# Side-chain requirements of a nanobody against a Burkholderia protein

The target was a nuclear transport factor 2 family protein from Burkholderia cenocepacia, possibly a single domain of it. The site combined strand surfaces with adjoining loops, and the binder was a 112-residue nanobody. All structures were modelled and all binding effects predicted from them, not measured.

Target sequence: MDVGVMDKIEIHELCARSYLSVDHGDAWGFARKFTEDGVFIFQQKEYAGPEEICKFLEKYVVYERGYDDRHLITNHIVEPHLVGARSRFHVAKVNSSGDYTNIMVASAECLIRKNHDGWYFVRFKLI

Starting nanobody: EVQLVESGGGLVQAGGSLRLSCVASGIDIKNKFMAWYRQPPGNERDWVATILPEKTFYADSVKGRFTVSRDNAKNTLYLQMNSLEPEDTATYYCWDARRDIWGQGTLVTVSS

A model of the two together, with the target as the first chain:
Amino acid sequence: MDVGVMDKIEIHELCARSYLSVDHGDAWGFARKFTEDGVFIFQQKEYAGPEEICKFLEKYVVYERGYDDRHLITNHIVEPHLVGARSRFHVAKVNSSGDYTNIMVASAECLIRKNHDGWYFVRFKLI
Amino acid sequence: EVQLVESGGGLVQAGGSLRLSCVASGIDIKNKFMAWYRQPPGNERDWVATILPEKTFYADSVKGRFTVSRDNAKNTLYLQMNSLEPEDTATYYCWDARRDIWGQGTLVTVSS
Repeated sequence: MDVGVMDKIEIHELCARSYLSVDHGDAWGFARKFTEDGVFIFQQKEYAGPEEICKFLEKYVVYERGYDDRHLITNHIVEPHLVGARSRFHVAKVNSSGDYTNIMVASAECLIRKNHDGWYFVRFKLI
Repeated sequence: EVQLVESGGGLVQAGGSLRLSCVASGIDIKNKFMAWYRQPPGNERDWVATILPEKTFYADSVKGRFTVSRDNAKNTLYLQMNSLEPEDTATYYCWDARRDIWGQGTLVTVSS
């Protein structure tokens, strides 16, 4: 499958909007960006489908009043993949409250399928 | 090393049935995210079905006709295909989503 410039822009937007949802405590906003069979992989555990992913985020991500955490996406490469596209990037989580030096970095690898109305995550793995 | 080997493809008449197998080695497929995709001649690889620990999902085009399952004792993923139509003609691949590993595929031809 070819991945054109517009597809790359849409995928960059998808990933950015996903982490903006997380930063704003919008668990469903993140989860609904997955296909019905999509899987989120975190700390060796798998969460399958938007409902399970949403429950994980509500339970795992502490409800934040204000803007304590920010996720910054960098080194974002989008390339073709047999399921559609592969997105790879680094995510830096910066704590914005009290401890301005707390930065934690993870790598993300996503497999993304194009449906009739856009791109959706089939697999989202944080390493 | 993880390997996936599909089999069971062949020529079948429209309305018929066929069961595909995907034998895994080097990994236990119990409770794993596994899927079937298919590639029609000259086209892109399309999603068919997914099996997760407690759920199965199907593309709209195959719902009610295809069933994905696994046999943990044989370490084998299956795709039962019923009410086959000519548009189901494709090479069928199994996929280990966690490791992003594919089999080499098995050809299914549905004649009218």

Numbering runs sequentially along each chain and follows no antibody scheme. In the starting model, the binder's framework residues Tyr37, Arg45 and Trp102, with Trp95 of CDR3, covered a hydrophobic patch around target Leu82 and Val83. CDR1 met target Val39, CDR2 lay across the target's Glu36–Asp37 loop, and CDR3 reached target Glu46, His81 and Arg123. Every substitution below was made in the binder, on the running best.

## The CDR3 loop

The first mutant changed Arg99 to Asn, replacing a residue with no lasting target contact. The predicted grip on the target was thereby tightened, and this mutant became the running best. Asn99 made no lasting contact either, so the contacts did not explain the gain.

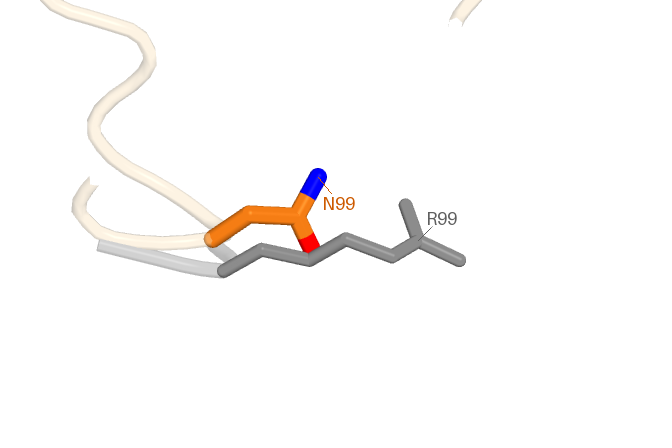
Arg99 to Asn, with the old side chain gray and the new one orange; target residues, blue in the close-ups, are too distant to appear here. In every panel, a dashed line is a polar contact in that particular model; the text follows the consensus of the predictions, so the two can differ.

The next substitution was Asp100 to Pro. The aspartate had rested against target His81 and hydrogen-bonded to it. Put simply, the nanobody was predicted to stick far less tightly, and no reliable bound arrangement emerged. Proline lacks the carboxylate and also restricts the backbone, and either could have mattered.

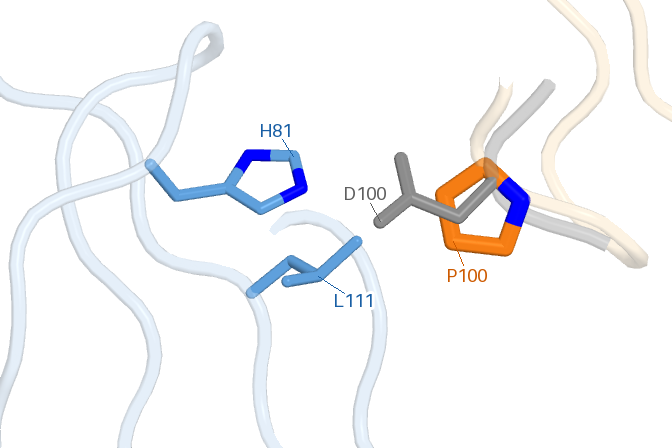
Asp100 to Pro, laid onto the earlier pose, with target His81 and Leu111.

Asp100 to Ala replaced the same partner of His81 with a methyl side chain. Versus the running best, it was predicted to bind far worse, again without a dependable pose. Alanine imposes no special backbone restriction, which pointed to the missing carboxylate as the shared cause.

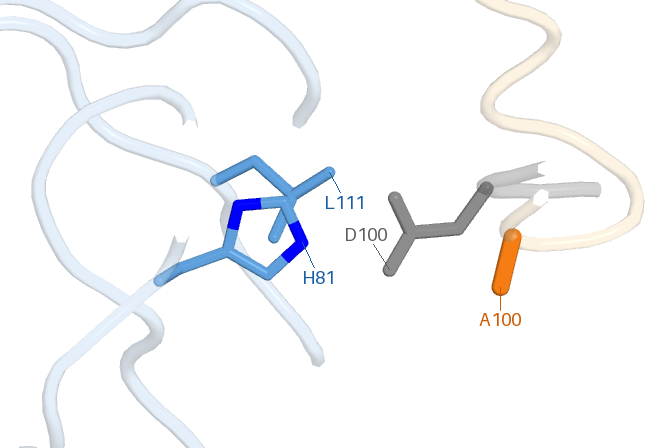
Asp100 to Ala, laid onto the earlier pose, with target His81 and Leu111.

## CDR2 and the surrounding loops

In CDR2, Leu52 to Tyr altered a residue lying against target Ala48. This mutant showed reduced predicted binding. Tyr52 still touched Ala48, but binder Phe33 lost its contact with target Val122. The larger ring may have shifted the neighbouring loop without gaining anything itself.

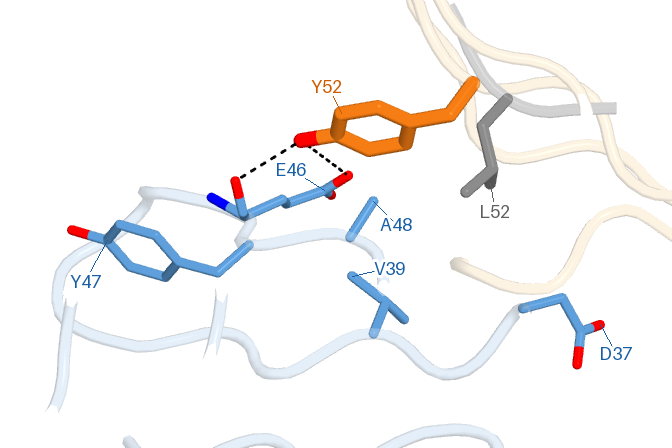
Leu52 to Tyr, with target Asp37, Val39 and Ala48.

The binder was then altered by Thr50 to Tyr together with Arg98 to Tyr. Thr50 had hydrogen-bonded to target Asp37, while Arg98 had formed a salt bridge with target Glu46 and a backbone hydrogen bond to target Arg123. The predicted grip was greatly loosened, and the complex could not be placed with confidence. This pair alone could not show which tyrosine was responsible.

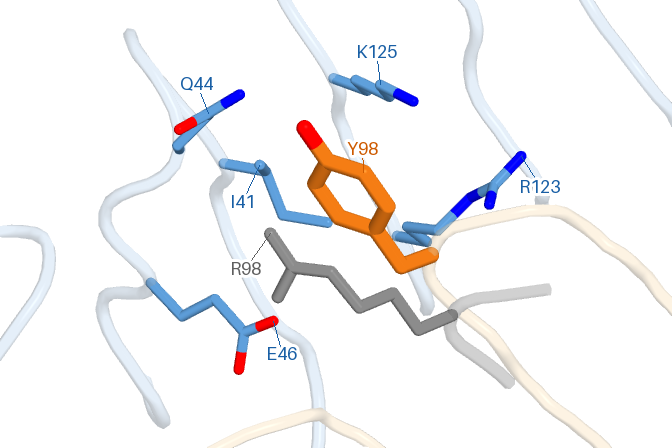
Arg98 to Tyr, with target Ile41, Glu46 and Arg123.

In CDR1, Phe33 to Met replaced a ring touching target Val39 and Val122. The nanobody was expected to stick about as before, and the running best was retained. Met33 kept only the Val39 contact, suggesting that neither an aromatic ring nor the reach to Val122 was essential.

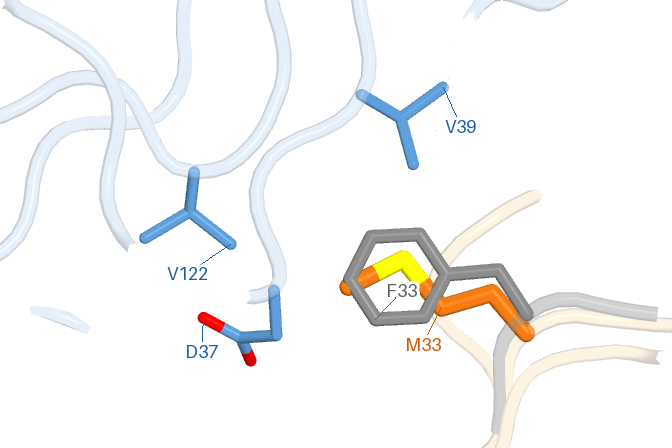
Phe33 to Met, with target Asp37, Val39 and Val122.

Leu52 to Gln was combined with Phe57 to Asp, changing the residues against target Ala48 and the Glu36–Asp37 loop, respectively. Versus the running best, predicted binding was far worse, with no trustworthy pose. A new carboxylate beside acidic target residues would plausibly be repelled, although the glutamine may also have contributed.

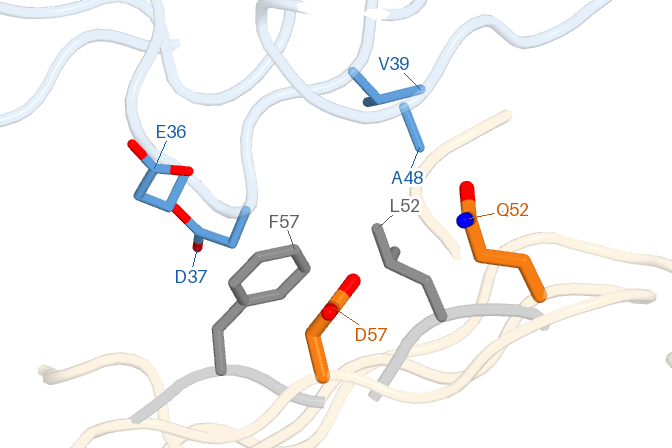
Leu52 to Gln and Phe57 to Asp, with target Glu36, Asp37 and Ala48.

Phe57 to His exchanged the ring lying over target Glu36 and Asp37 for a polar one. The mutant showed greatly reduced predicted binding. Yet His57 touched both residues and added a hydrogen bond to the Glu36 backbone. The contacts did not account for the loss, though the position may prefer a nonpolar side chain.

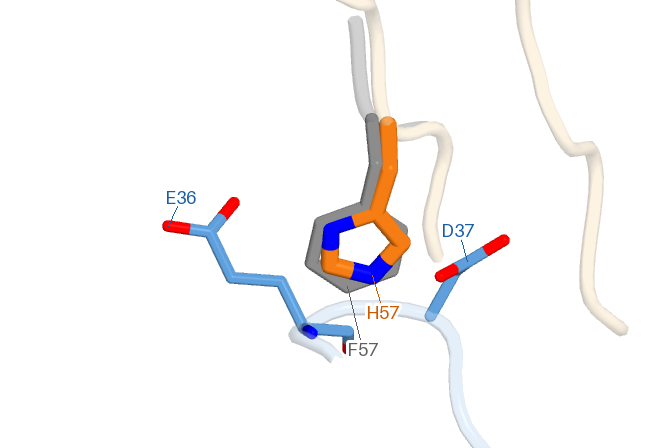
Phe57 to His, with target Glu36 and Asp37.

The binder was next altered by Thr50 to Tyr alone, replacing the threonine bonded to target Asp37. Its predicted grip was greatly loosened, and its placement became uncertain. This substitution was therefore sufficient for a loss like that of the double tyrosine mutant. The long ring probably could not fit where the short threonine had met Asp37.

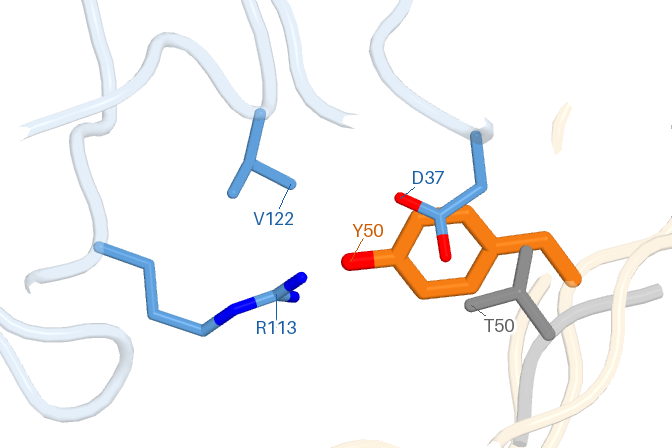
Thr50 to Tyr, with target Asp37, Arg113 and Val122.

Another mutant paired Phe57 to Val, over target Glu36 and Asp37, with Arg98 to Asn, at the salt bridge to target Glu46. It was predicted to stick more tightly, and both substitutions were carried forward. Val57 kept the loop contacts, and Asn98 hydrogen-bonded to target Arg123. The salt bridge disappeared, as did the contact of binder Leu52 with Ala48 and the backbone bond from binder Ala97 to Arg123. These were apparently dispensable, but neither substitution could be credited alone.

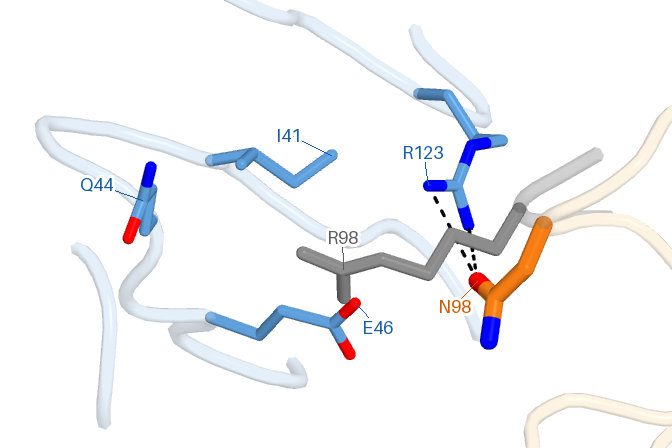
Arg98 to Asn, with target Ile41, Glu46 and Arg123.

Thr50 to Phe removed the hydroxyl that still bonded to target Asp37. Versus the new running best, it was predicted to bind far worse, and no convincing pose was found. Aromatic rings had now fared alike with and without a hydroxyl, consistent with a need for a small hydrogen-bond donor.

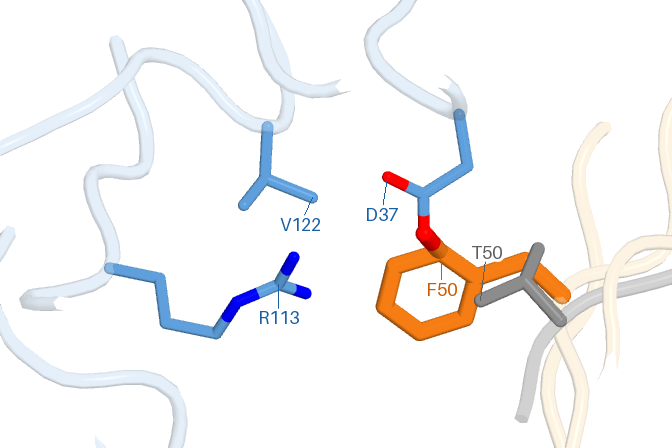
Thr50 to Phe, with target Asp37, Arg113 and Val122.

Leu52 to Arg was introduced with Val57 to Ile. Leu52 by then touched target Asp37, and Val57 touched Glu36 and Asp37. The mutant showed reduced predicted binding. Arg52 lay against target Ala48 and hydrogen-bonded to its backbone, while Ile57 kept the valine's contacts. Added bulk at either position may have been unfavorable, but the effects could not be separated.

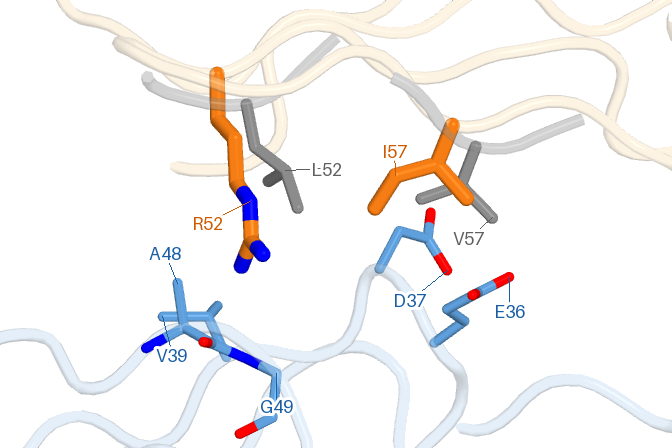
Leu52 to Arg and Val57 to Ile, with target Glu36, Asp37 and Ala48.

## The polar contacts of CDR3 and its neighbours

The binder was altered by Asp100 to Thr, placing a neutral polar group at the contact with target His81. Its predicted grip was greatly loosened, and the pose was unreliable. A hydroxyl apparently could not replace the carboxylate, whether for lack of charge or of reach.

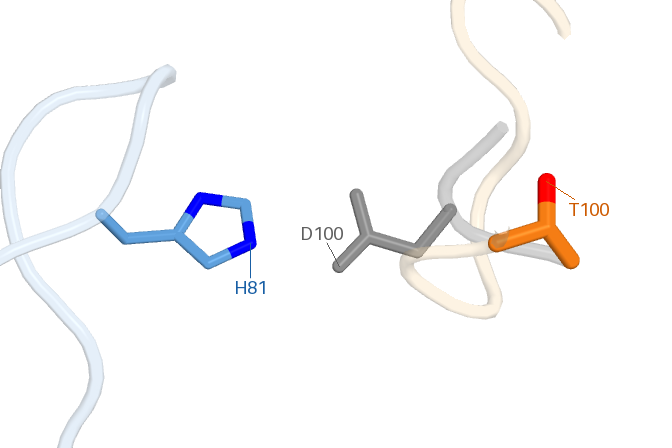
Asp100 to Thr, with target His81.

Lys55 to Asp, in CDR2, was combined with Asn98 to Arg. Lys55 had hydrogen-bonded to the backbone of target Glu36, and Asn98 to target Arg123. The nanobody was predicted to stick far less tightly. Arg98 regained its salt bridge with Glu46, and the backbone bonds from positions 97 and 98 to Arg123 returned, but Asp55 had no lasting contact. Charge reversal near the acidic loop was a plausible cause, though it was not isolated from the return to arginine.

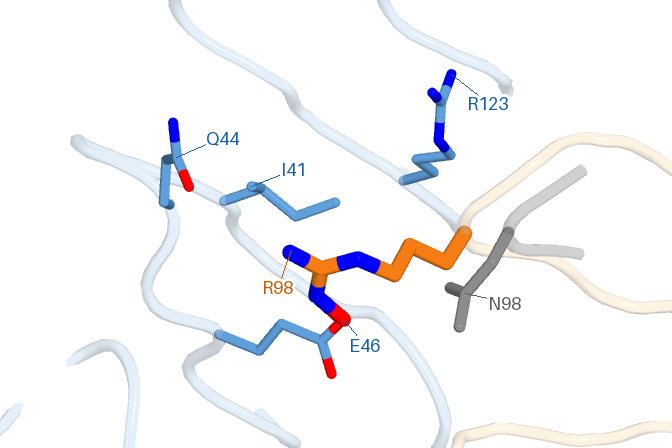
Asn98 to Arg, with target Ile41, Glu46 and Arg123.

Asn98 to Leu made the partner of target Arg123 nonpolar. Versus the running best, it was predicted to bind about equally well, and it was not adopted. Leu98 rested on target Ile41 and Glu46, and both it and binder Ala97 made backbone hydrogen bonds to Arg123. These contacts may have compensated for losing the amide.

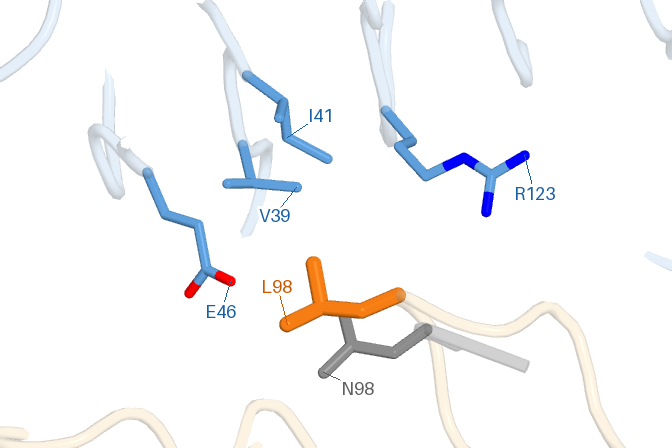
Asn98 to Leu, with target Ile41, Glu46 and Arg123.

Asn98 to Thr and Asp100 to Ser together changed the partners of target Arg123 and His81. The mutant showed greatly reduced predicted binding and had no well-defined pose. The single substitutions at position 100 made the serine the likelier cause, leaving the effect of Thr98 unknown.

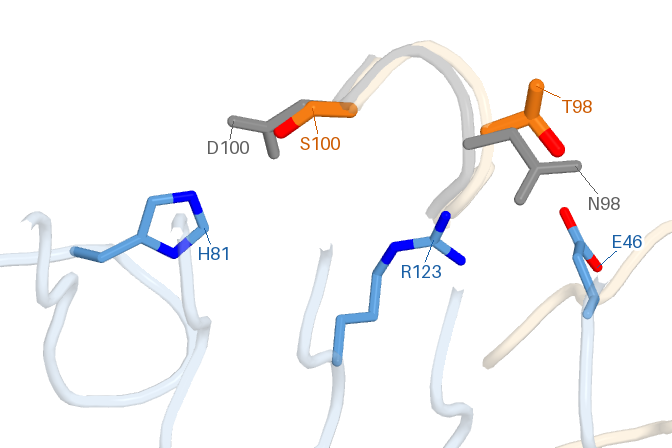
Asn98 to Thr and Asp100 to Ser, laid onto the earlier pose, with target Glu46, His81 and Arg123.

The binder was altered by Phe33 to His, at the CDR1 contact with target Val39 and Val122. Its predicted grip was thereby tightened, and the substitution was kept. His33 left Val122, stayed against Val39 and hydrogen-bonded to target Arg123, while binder Asn98 switched its hydrogen bond from Arg123 to Glu46. The imidazole probably helped by covering the valine while offering a polar partner that neither phenylalanine nor methionine had supplied.

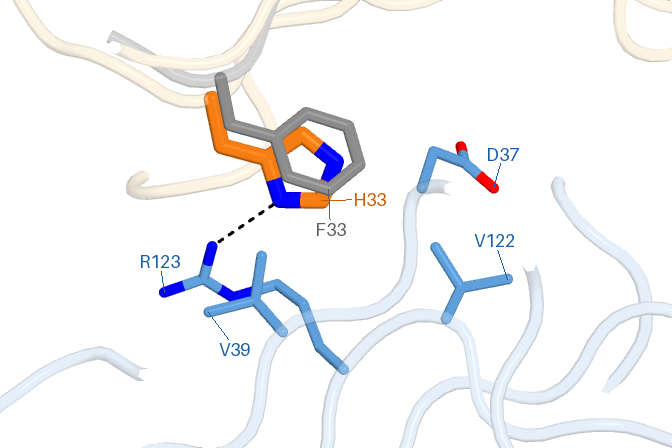
Phe33 to His, with target Val39, Val122 and Arg123.

## The interface as a whole

The best design carried Phe33 to His, Phe57 to Val, Arg98 to Asn and Arg99 to Asn. It was predicted to bind far better than the starting nanobody, with a confidently modelled interface.

Final nanobody: EVQLVESGGGLVQAGGSLRLSCVASGIDIKNKHMAWYRQPPGNERDWVATILPEKTVYADSVKGRFTVSRDNAKNTLYLQMNSLEPEDTATYYCWDANNDIWGQGTLVTVSS

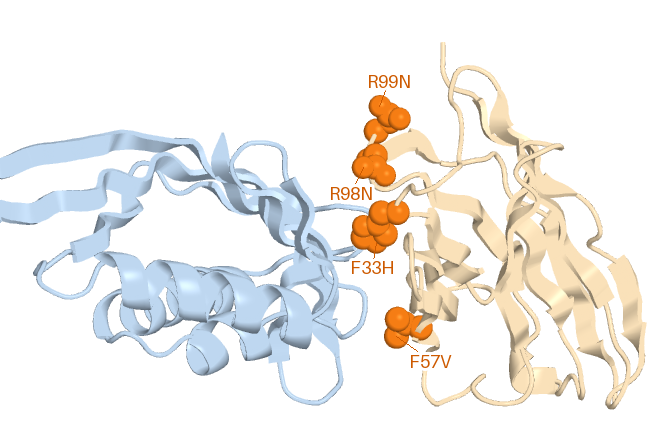
The final complex, with the target pale blue, the binder pale orange and the side chains that differ from the start as orange spheres.

The predictions favored aspartate at binder position 100, which hydrogen-bonded to target His81 and, in the final model, formed a salt bridge with target Arg86. They also favored the small threonine at position 50 against target Asp37. Binder Tyr37, Arg45, Trp95 and Trp102 covered the hydrophobic patch in both the starting and final models, and Trp47 met target Asp37 and Arg113, although none of these was varied.

Along the acidic loop, the favored combination was Leu52, Lys55 and a nonpolar residue at 57, with valine in the best design. Position 33 did best with histidine, touching target Val39 and bonding to Arg123. Position 98 accepted asparagine or leucine and needed no salt bridge, while asparagine outperformed arginine at 99 for reasons the contacts left open.

The predictions argued against replacing Asp100, placing aromatic rings at 50, enlarging 52 to tyrosine or putting histidine at 57. Less certainly, since those substitutions came in pairs, they also disfavored acidic side chains facing target Glu36 and Asp37.